The target is ENR92_05010, a UPF0235 family protein from a Deltaproteobacteria bacterium.

Its sequence: MARTFWVNVKPRARREAVVRRAQDEFLVTIHAPPADGEANRRLIELLAEFFHTAKSNIRILRGQKSRRKLIQVD

The starting binder, a 118-residue nanobody: QVQLVESGGGLVQAGGSLRLSCAASRSGLIIYFMGWYRQAPGKQRELVADIDRGGSTGYADSVKGRFTIARDNAKNTAYLQMNSLKPEDTAVYYCNAFVRLGGPQDLWGQGTQVTVSS

Predicted complex (target, then binder):
């Protein structure tokens, strides 16, 4: 079953982490700079590791160019 | 089906302590987070504390330094030690397990009342 979450992304962070803020909301901190391709790629990697799933099971549905993203996890 | 079995809670005077526990009924389950949310009358449910598989913890600002969450991965059980309780901690506390069951899902306990009298 697929589920969606709001993810707020904090780029250029000292530590990378996946932190739950509420039932459907996460904060994800990443080292990568805010450039769309680089930050988004790292975000998907971290989420796949966190959810113990393949990167292909993590999709950005909305907010490709925004720090606030709607993410689907299969 | 997987159920969360909660225990603890009750009535306590301000400054007192309580310990909540929550066990998932199934072994071998991937549990991303275990934790507690709470809801006071007329308020929205809020995350109180959670702990991930690696032991990394998160706390609401209102409980930092007073509450401690721990997890026994072998028993799929989490514990919330609540010290220095205040009347504003009065709420129904719901155990939550965020798990993988075909995909990410939330499991919820039935809730336990915590009442802190002045």
């Amino acid at each position: 079953m697929a589920r969606t979450f709001w993810v707020n992304v904090k780029p250029r962070a000292r530590r990378e982490a996946v932190v739950r803020r509420a039932q459907d909301e996460f904060l994800v901190t990443i080292h990568a700079p805010p450039a769309d391709g680089e930050a988004n790629r790292r975000l998907i990697e971290l989420l796949a590791e966190f959810f113990h799933t393949a990167k292909s099971n993590i999709r950005i549905l909305r907010g490709q160019k925004s720090r606030r993203k709607l993410i689907q996890v299969d | 089906q997987v159920q969360l079995v909660e225990s603890g809670g009750g009535l306590v005077q301000a400054g007192g302590s309580l310990r909540l526990s929550c066990a998932a009924s199934r072994s071998g389950l991937i549990i991303y987070f275990m934790g507690w949310y709470r809801q006071a009358p007329g308020k929205q449910r809020e995350l109180v504390a959670d702990i991930d598989r690696g032991g990394s913890t998160g706390y609401a600002d209102s409980v930092k330094g007073r509450f401690t969450i721990a997890r026994d991965n072998a028993k799929n059980t989490a514990y919330l030690q609540m010290n220095s309780l205040k009347p504003e901690d009065t709420a129904v506390y719901y155990c939550n397990a965020f798990v993988r069951l075909g995909g990410p899902q939330d499991l919820w306990g039935q809730g336990t009342q915590v009442t802190v009298s002045s």

The target site combines a hydrophobic patch (Phe5, Phe26, Phe50, Phe51 and Val73) with charged and polar residues, including Arg3, Arg20, Gln23, His52 and Asp74. Numbering is sequential along each chain and follows no antibody scheme. All structures and outcomes here come from computation, not measurement.

## Step 1: Tyr32

In the binder's CDR1, Tyr32 touches target Phe50 and Phe51 and hydrogen-bonds to the latter's backbone. Does leucine in place of Tyr32 weaken or strengthen binding?

It weakens predicted binding, so the starting design stays. Leucine keeps only the Phe51 packing. Binder Arg100 gains a hydrogen bond to target Thr53, while binder Gly102 loses its backbone bond to target Met1. The losses may outweigh the gain here.

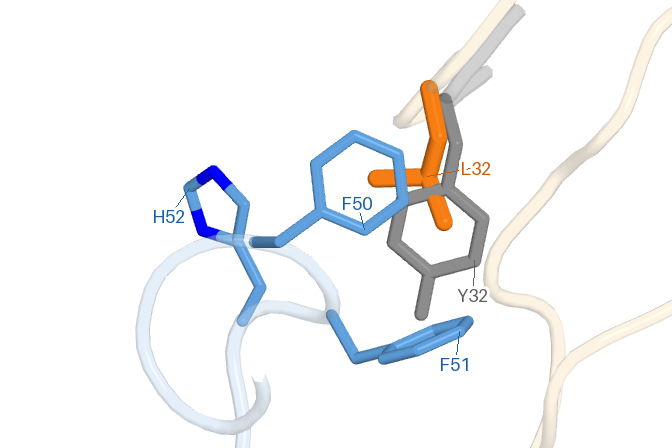
Leucine (orange) in place of Tyr32 (gray), with target Phe50, Phe51 and His52 (blue). Here and below, any dashes link polar atoms that lie close in one sampled model; the description keeps to bonds found in a majority of the models.

## Step 2: Phe33

Phe33, in CDR1, rests against target Arg20 and Phe50. With alanine in its place, is binding increased, decreased or unchanged?

Greatly increased, by prediction, and this becomes the working design. Alanine makes no lasting target contact, but binder Phe98 now reaches target Phe50. Removing the ring may let Phe98 settle more fully into the patch.

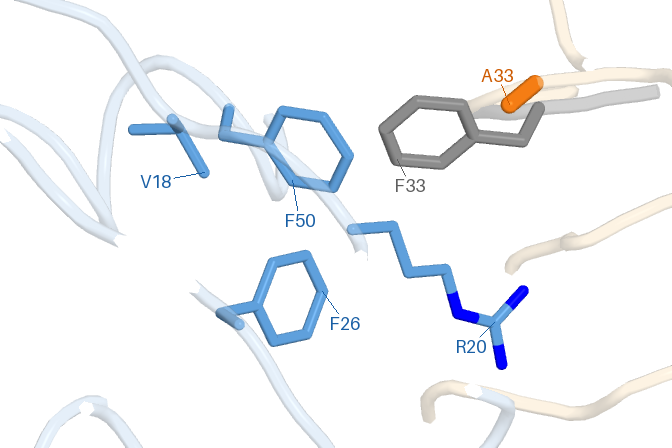
Alanine in place of Phe33, with target Arg20, Phe26 and Phe50.

## Step 3: Asp106

Asp106, in CDR3, forms salt bridges with target Arg3 and Arg20. Does asparagine in its place compromise binding?

Yes, predicted binding suffers severely, and no reliable pose emerges. Asparagine is similar in size but neutral, which suggests that the charge matters.

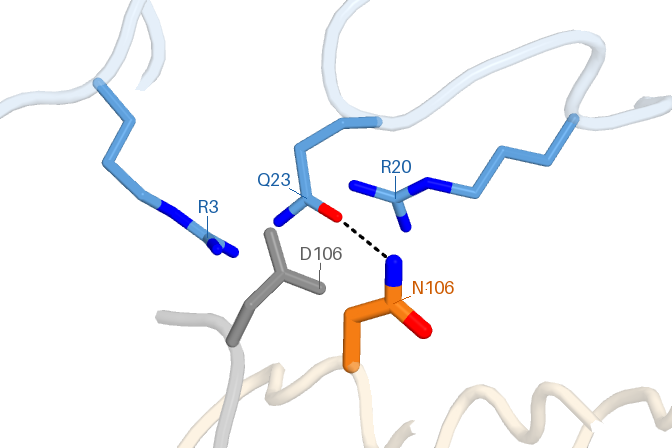
Asparagine in place of Asp106, with target Arg3, Arg20 and Gln23.

## Step 4: Pro104

CDR3's Pro104 lies against target Phe5, Phe51 and Val73. What does leucine in its place do to binding?

It greatly impairs predicted binding. Leucine keeps those contacts and adds target Arg3, and binder Asp52 meets target Phe50, but Gly102's bond to target Met1 disappears. Proline's hold on the loop's shape may matter more than extra contact.

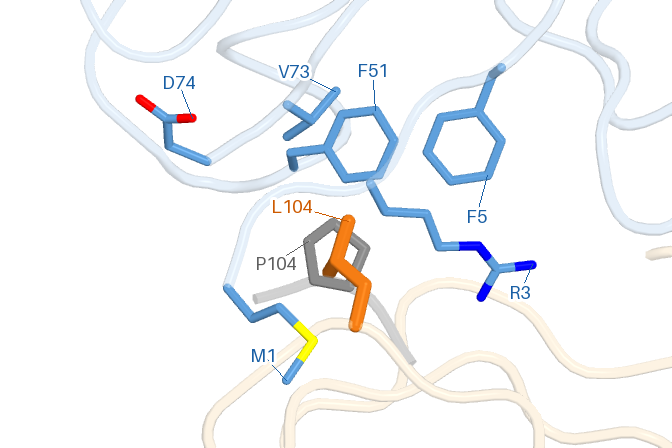
Leucine in place of Pro104, with target Arg3, Phe5, Phe51 and Val73.

## Step 5: Pro104

On that same hydrophobic patch, does tyrosine in place of Pro104 weaken or strengthen binding?

It sharply weakens modelled binding. Tyrosine gains hydrogen bonds to target Arg3 and Asp74 but leaves Phe5. Binder Phe98 loses target Phe26 and Phe50, and binder Tyr32 loses its hydrogen bond, so the large ring probably unsettles its neighbours.

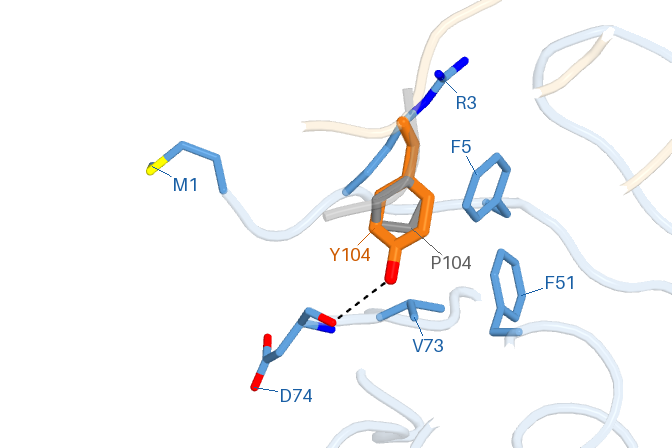
Tyrosine in place of Pro104, with target Arg3, Phe5, Phe51 and Asp74.

## Step 6: Phe98

Phe98, in CDR3, touches target Phe5, Arg20, Phe26, Phe50 and Phe51. Does binding rise, fall or hold with histidine in its place?

Predicted binding falls steeply, and the binder cannot be placed with confidence. A smaller, more polar ring likely suits this cluster of phenylalanines poorly.

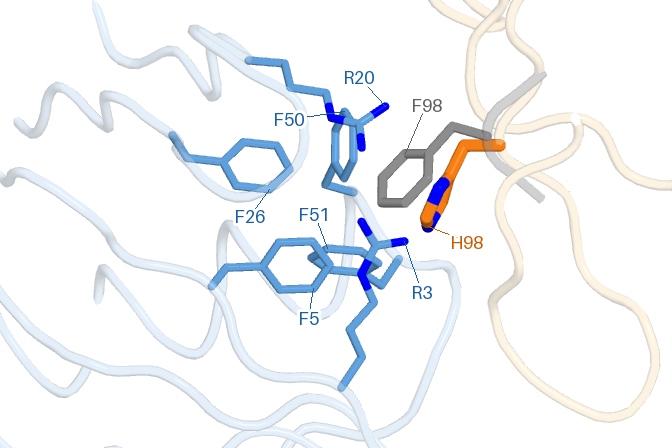
Histidine in place of Phe98, laid onto the earlier pose, with target Phe5, Phe26, Phe50 and Phe51.

## Step 7: Pro104

Does histidine in place of Pro104, which contacts target Phe5, Phe51 and Val73, compromise binding?

Yes, it is predicted to. Histidine hydrogen-bonds to target Arg3 and Asp74 but gives up both phenylalanines. Binder Phe98 loses target Phe26, and binder Arg100 loses its bond to target Asp74. The polar gains seem a poor exchange.

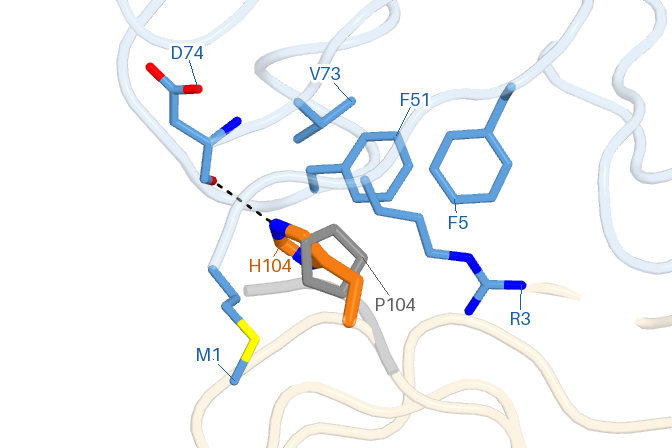
Histidine in place of Pro104, with target Arg3, Phe5, Phe51 and Asp74.

## Step 8: Gly103

Gly103, in CDR3, only grazes target Met1 and Asp74. How does proline in its place affect binding?

It impairs computed binding. Proline meets target Met1 and Ala2, but binder Gly102 loses its backbone bond to Met1. The loop may need glycine's flexibility here.

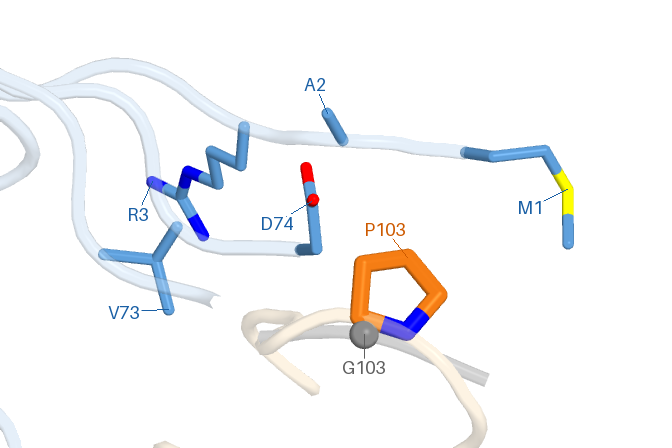
Proline in place of Gly103, with target Met1, Ala2 and Asp74.

## Step 9: Asp50

The binder's Asp50, in CDR2, lightly brushes target Arg20. Does leucine in its place weaken or strengthen binding?

It weakens predicted binding. Leucine lies against the arginine, but that may not repay the loss of a nearby negative charge.

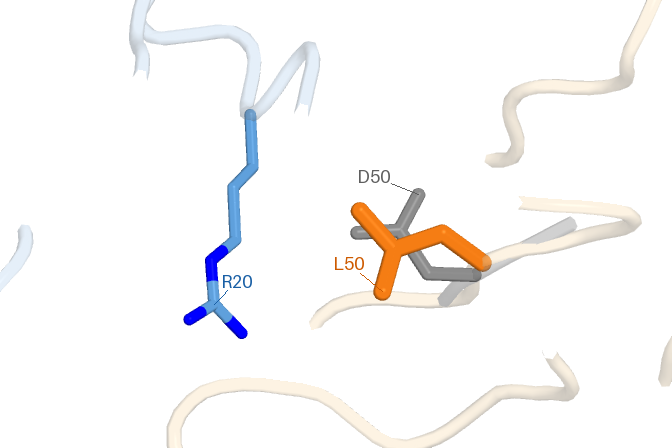
Leucine in place of Asp50, with target Arg20.

## Step 10: Gly103

Is binding increased, decreased or unchanged by valine in place of Gly103, which scarcely reaches target Met1 and Asp74?

Decreased, in the model. Valine contacts target Met1 and Ala2, and binder Pro104 gains a backbone bond to target Arg3. As with proline, Gly102's bond is lost, again suggesting that a side chain here alters the loop's path.

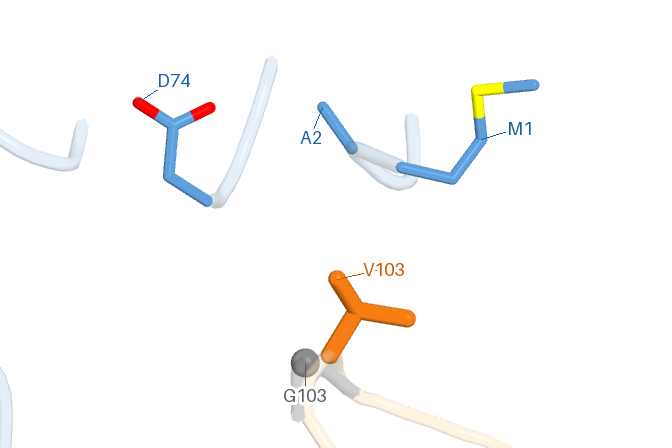
Valine in place of Gly103, with target Met1, Ala2 and Asp74.

## Step 11: Ile30

CDR1's Ile30 leans on target His52. Does alanine in its place compromise binding?

Yes, the predicted loss is large, leaving no dependable pose. Isoleucine's bulk may be needed to cover the histidine or to support CDR1.

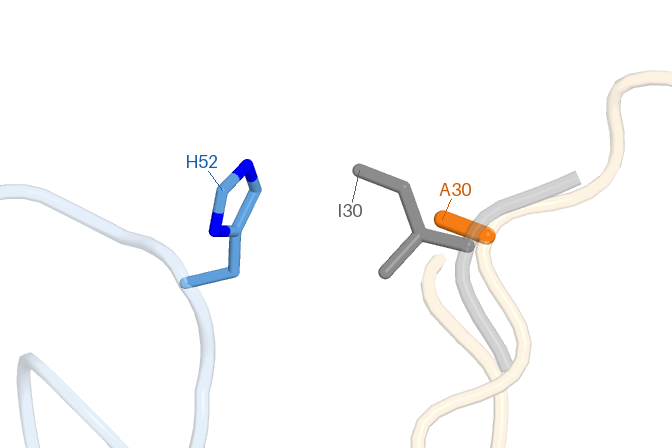
Alanine in place of Ile30, overlaid on the earlier pose, with target His52.

## Step 12: Asp106

What does lysine in place of Asp106, the salt-bridge partner of target Arg3 and Arg20, do to binding?

It severely impairs predicted binding, and the binder's placement becomes uncertain. A positive side chain would presumably repel both arginines.

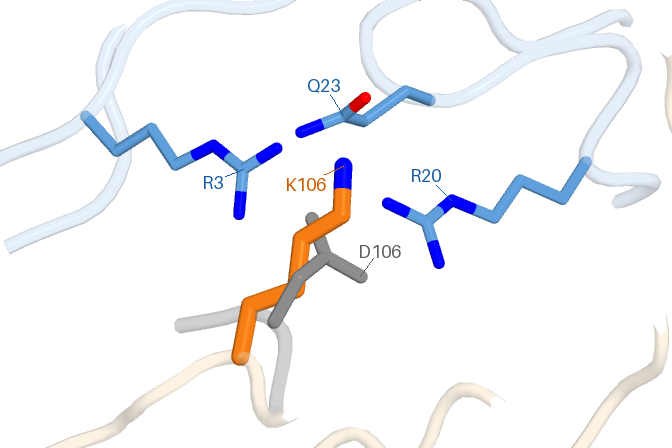
Lysine in place of Asp106, on the earlier pose, with target Arg3 and Arg20.

## Step 13: Tyr32

Binder Tyr32 still touches target Phe50 and Phe51, bonding to the latter's backbone. Does serine in its place weaken or strengthen binding?

It greatly weakens computed binding, and no convincing complex results. Serine keeps a hydroxyl but probably lacks the hydrophobic bulk to cover target Phe51.

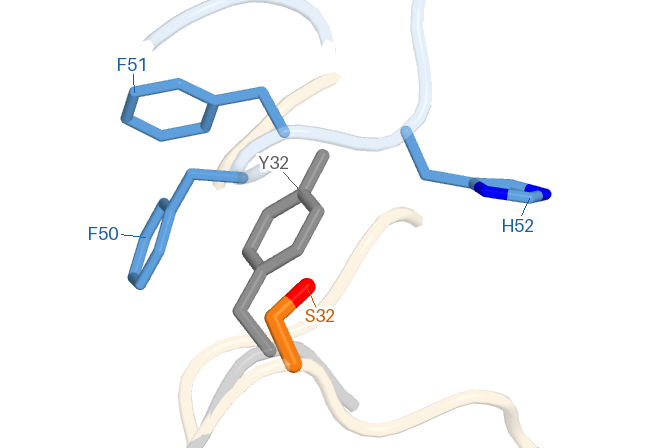
Serine in place of Tyr32, on the earlier pose, with target Phe50 and Phe51.

## Step 14: Phe98

Binder Phe98 spans the target's phenylalanine cluster and Arg20. With proline in its place, is binding increased, decreased or unchanged?

Much decreased, by prediction, with no trustworthy pose. Proline removes the aromatic ring and may also distort the base of CDR3.

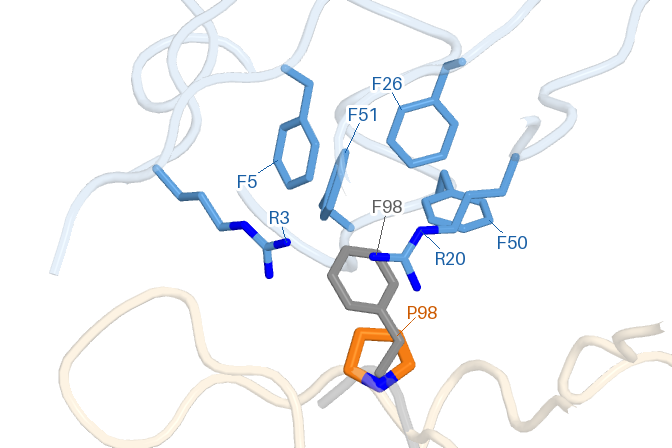
Proline in place of Phe98, on the earlier pose, with target Phe5, Phe26, Phe50 and Phe51.

## Step 15: Tyr32

Binder Tyr32, with its contacts to target Phe50 and Phe51 and its hydrogen bond, now neighbours Ala33. Does leucine in place of Tyr32 compromise binding in this setting?

It doesn't; it strengthens predicted binding and joins Ala33 in the working design. Leucine touches only target Phe51 and Gly102's bond is lost, as in step 1, but binder Arg100 now bonds to the target's Phe51 backbone. The two backgrounds differ only at position 33, so the room freed there may let leucine fit better.

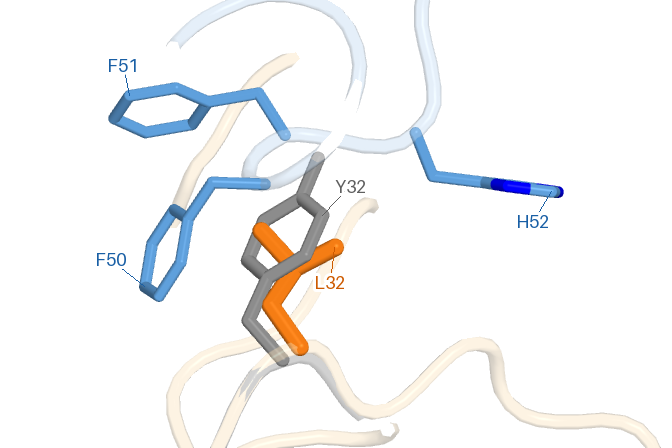
Leucine in place of Tyr32, with target Phe50, Phe51 and His52.

## Step 16: Pro104

With Leu32 present, binder Pro104 still meets target Phe5, Phe51 and Val73. What does tyrosine in its place do to binding?

It again greatly impairs predicted binding. Tyrosine hydrogen-bonds to target Arg3 and Phe51, and binder Asp50, Arg53 and Tyr59 gain contacts. However, tyrosine misses target Phe5, binder Phe98 loses target Phe26, and binder Arg100 loses its bonds to the target backbone. The central packing appears to matter more than these additions.

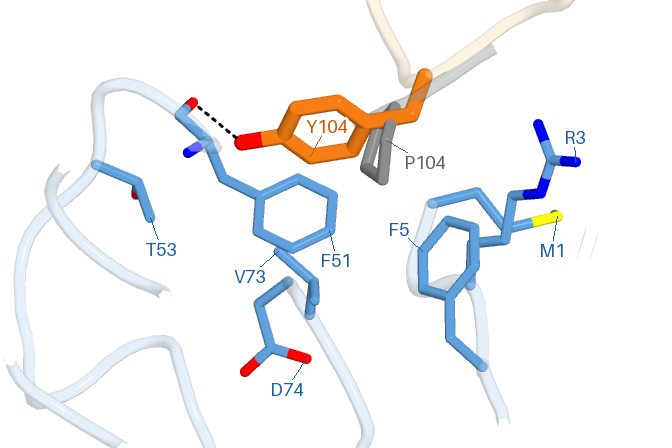
Tyrosine in place of Pro104, with target Arg3, Phe5, Phe51 and Val73.

## Step 17: Asp106

Binder Asp106 now touches target Gln23 as well as pairing with Arg3 and Arg20. Does asparagine in its place weaken or strengthen binding?

It sharply weakens modelled binding, leaving the pose unresolved. The negative charge seems necessary in this background too.

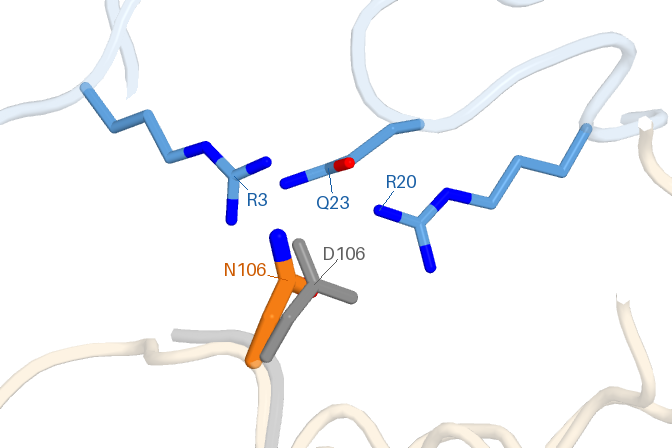
Asparagine in place of Asp106, on the earlier pose, with target Arg3, Arg20 and Gln23.

## Step 18: Phe98

Does binding rise, fall or hold with glycine in place of Phe98, whose ring sits among the target's phenylalanines and Arg20?

Predicted binding drops steeply, with no credible bound arrangement. Removing the side chain likely leaves a gap at the heart of the interface.

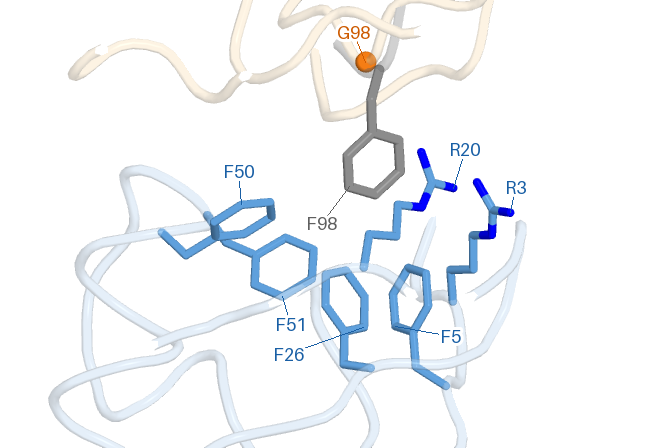
Glycine in place of Phe98, on the earlier pose, with target Phe5, Phe26, Phe50 and Phe51.

## Step 19: Pro104

Does valine in place of Pro104, which rests on target Phe5, Phe51 and Val73, compromise binding?

Yes, computed binding declines. Valine retains only target Phe51, suggesting that similar size and hydrophobicity cannot reproduce proline's shape.

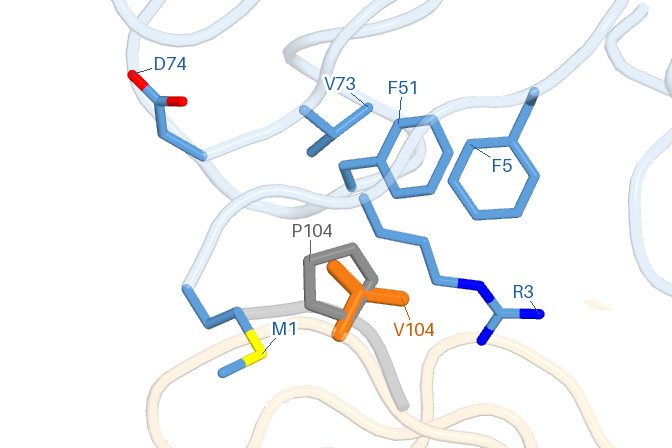
Valine in place of Pro104, with target Phe5, Phe51 and Val73.

## What does this target want from a binder?

The best design carries leucine in place of Tyr32 and alanine in place of Phe33. It is predicted to bind far better than the start, with a confidently modelled interface.

Its sequence: QVQLVESGGGLVQAGGSLRLSCAASRSGLIILAMGWYRQAPGKQRELVADIDRGGSTGYADSVKGRFTIARDNAKNTAYLQMNSLKPEDTAVYYCNAFVRLGGPQDLWGQGTQVTVSS

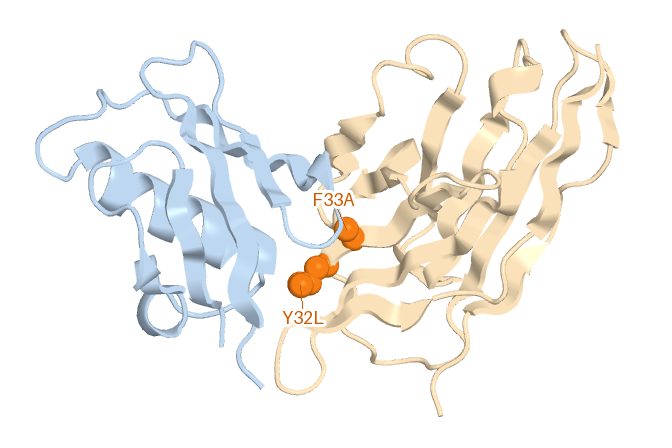
The final complex, with the target pale blue, the binder pale orange, and Leu32 and Ala33 as orange spheres.

The predictions favor an interface carried by CDR3: aromatic Phe98 in the target's phenylalanine cluster, rigid Pro104 against target Phe5, Phe51 and Val73, flexible Gly103 beside the proline, and negative Asp106 paired with target Arg3 and Arg20. Binder Asn96 and Arg100 add hydrogen bonds, while framework Tyr37, Leu47 and Trp108 meet the target around Arg21 and Gln23.

In CDR1, they favor hydrophobic bulk at positions 30 and 32 and a small residue at 33, with leucine preferred at 32 only once alanine is at 33. They argue against removing the negative charge at binder positions 50 or 106, shrinking Ile30, or replacing Phe98, Gly103 or Pro104, even when a substitution brings new contacts.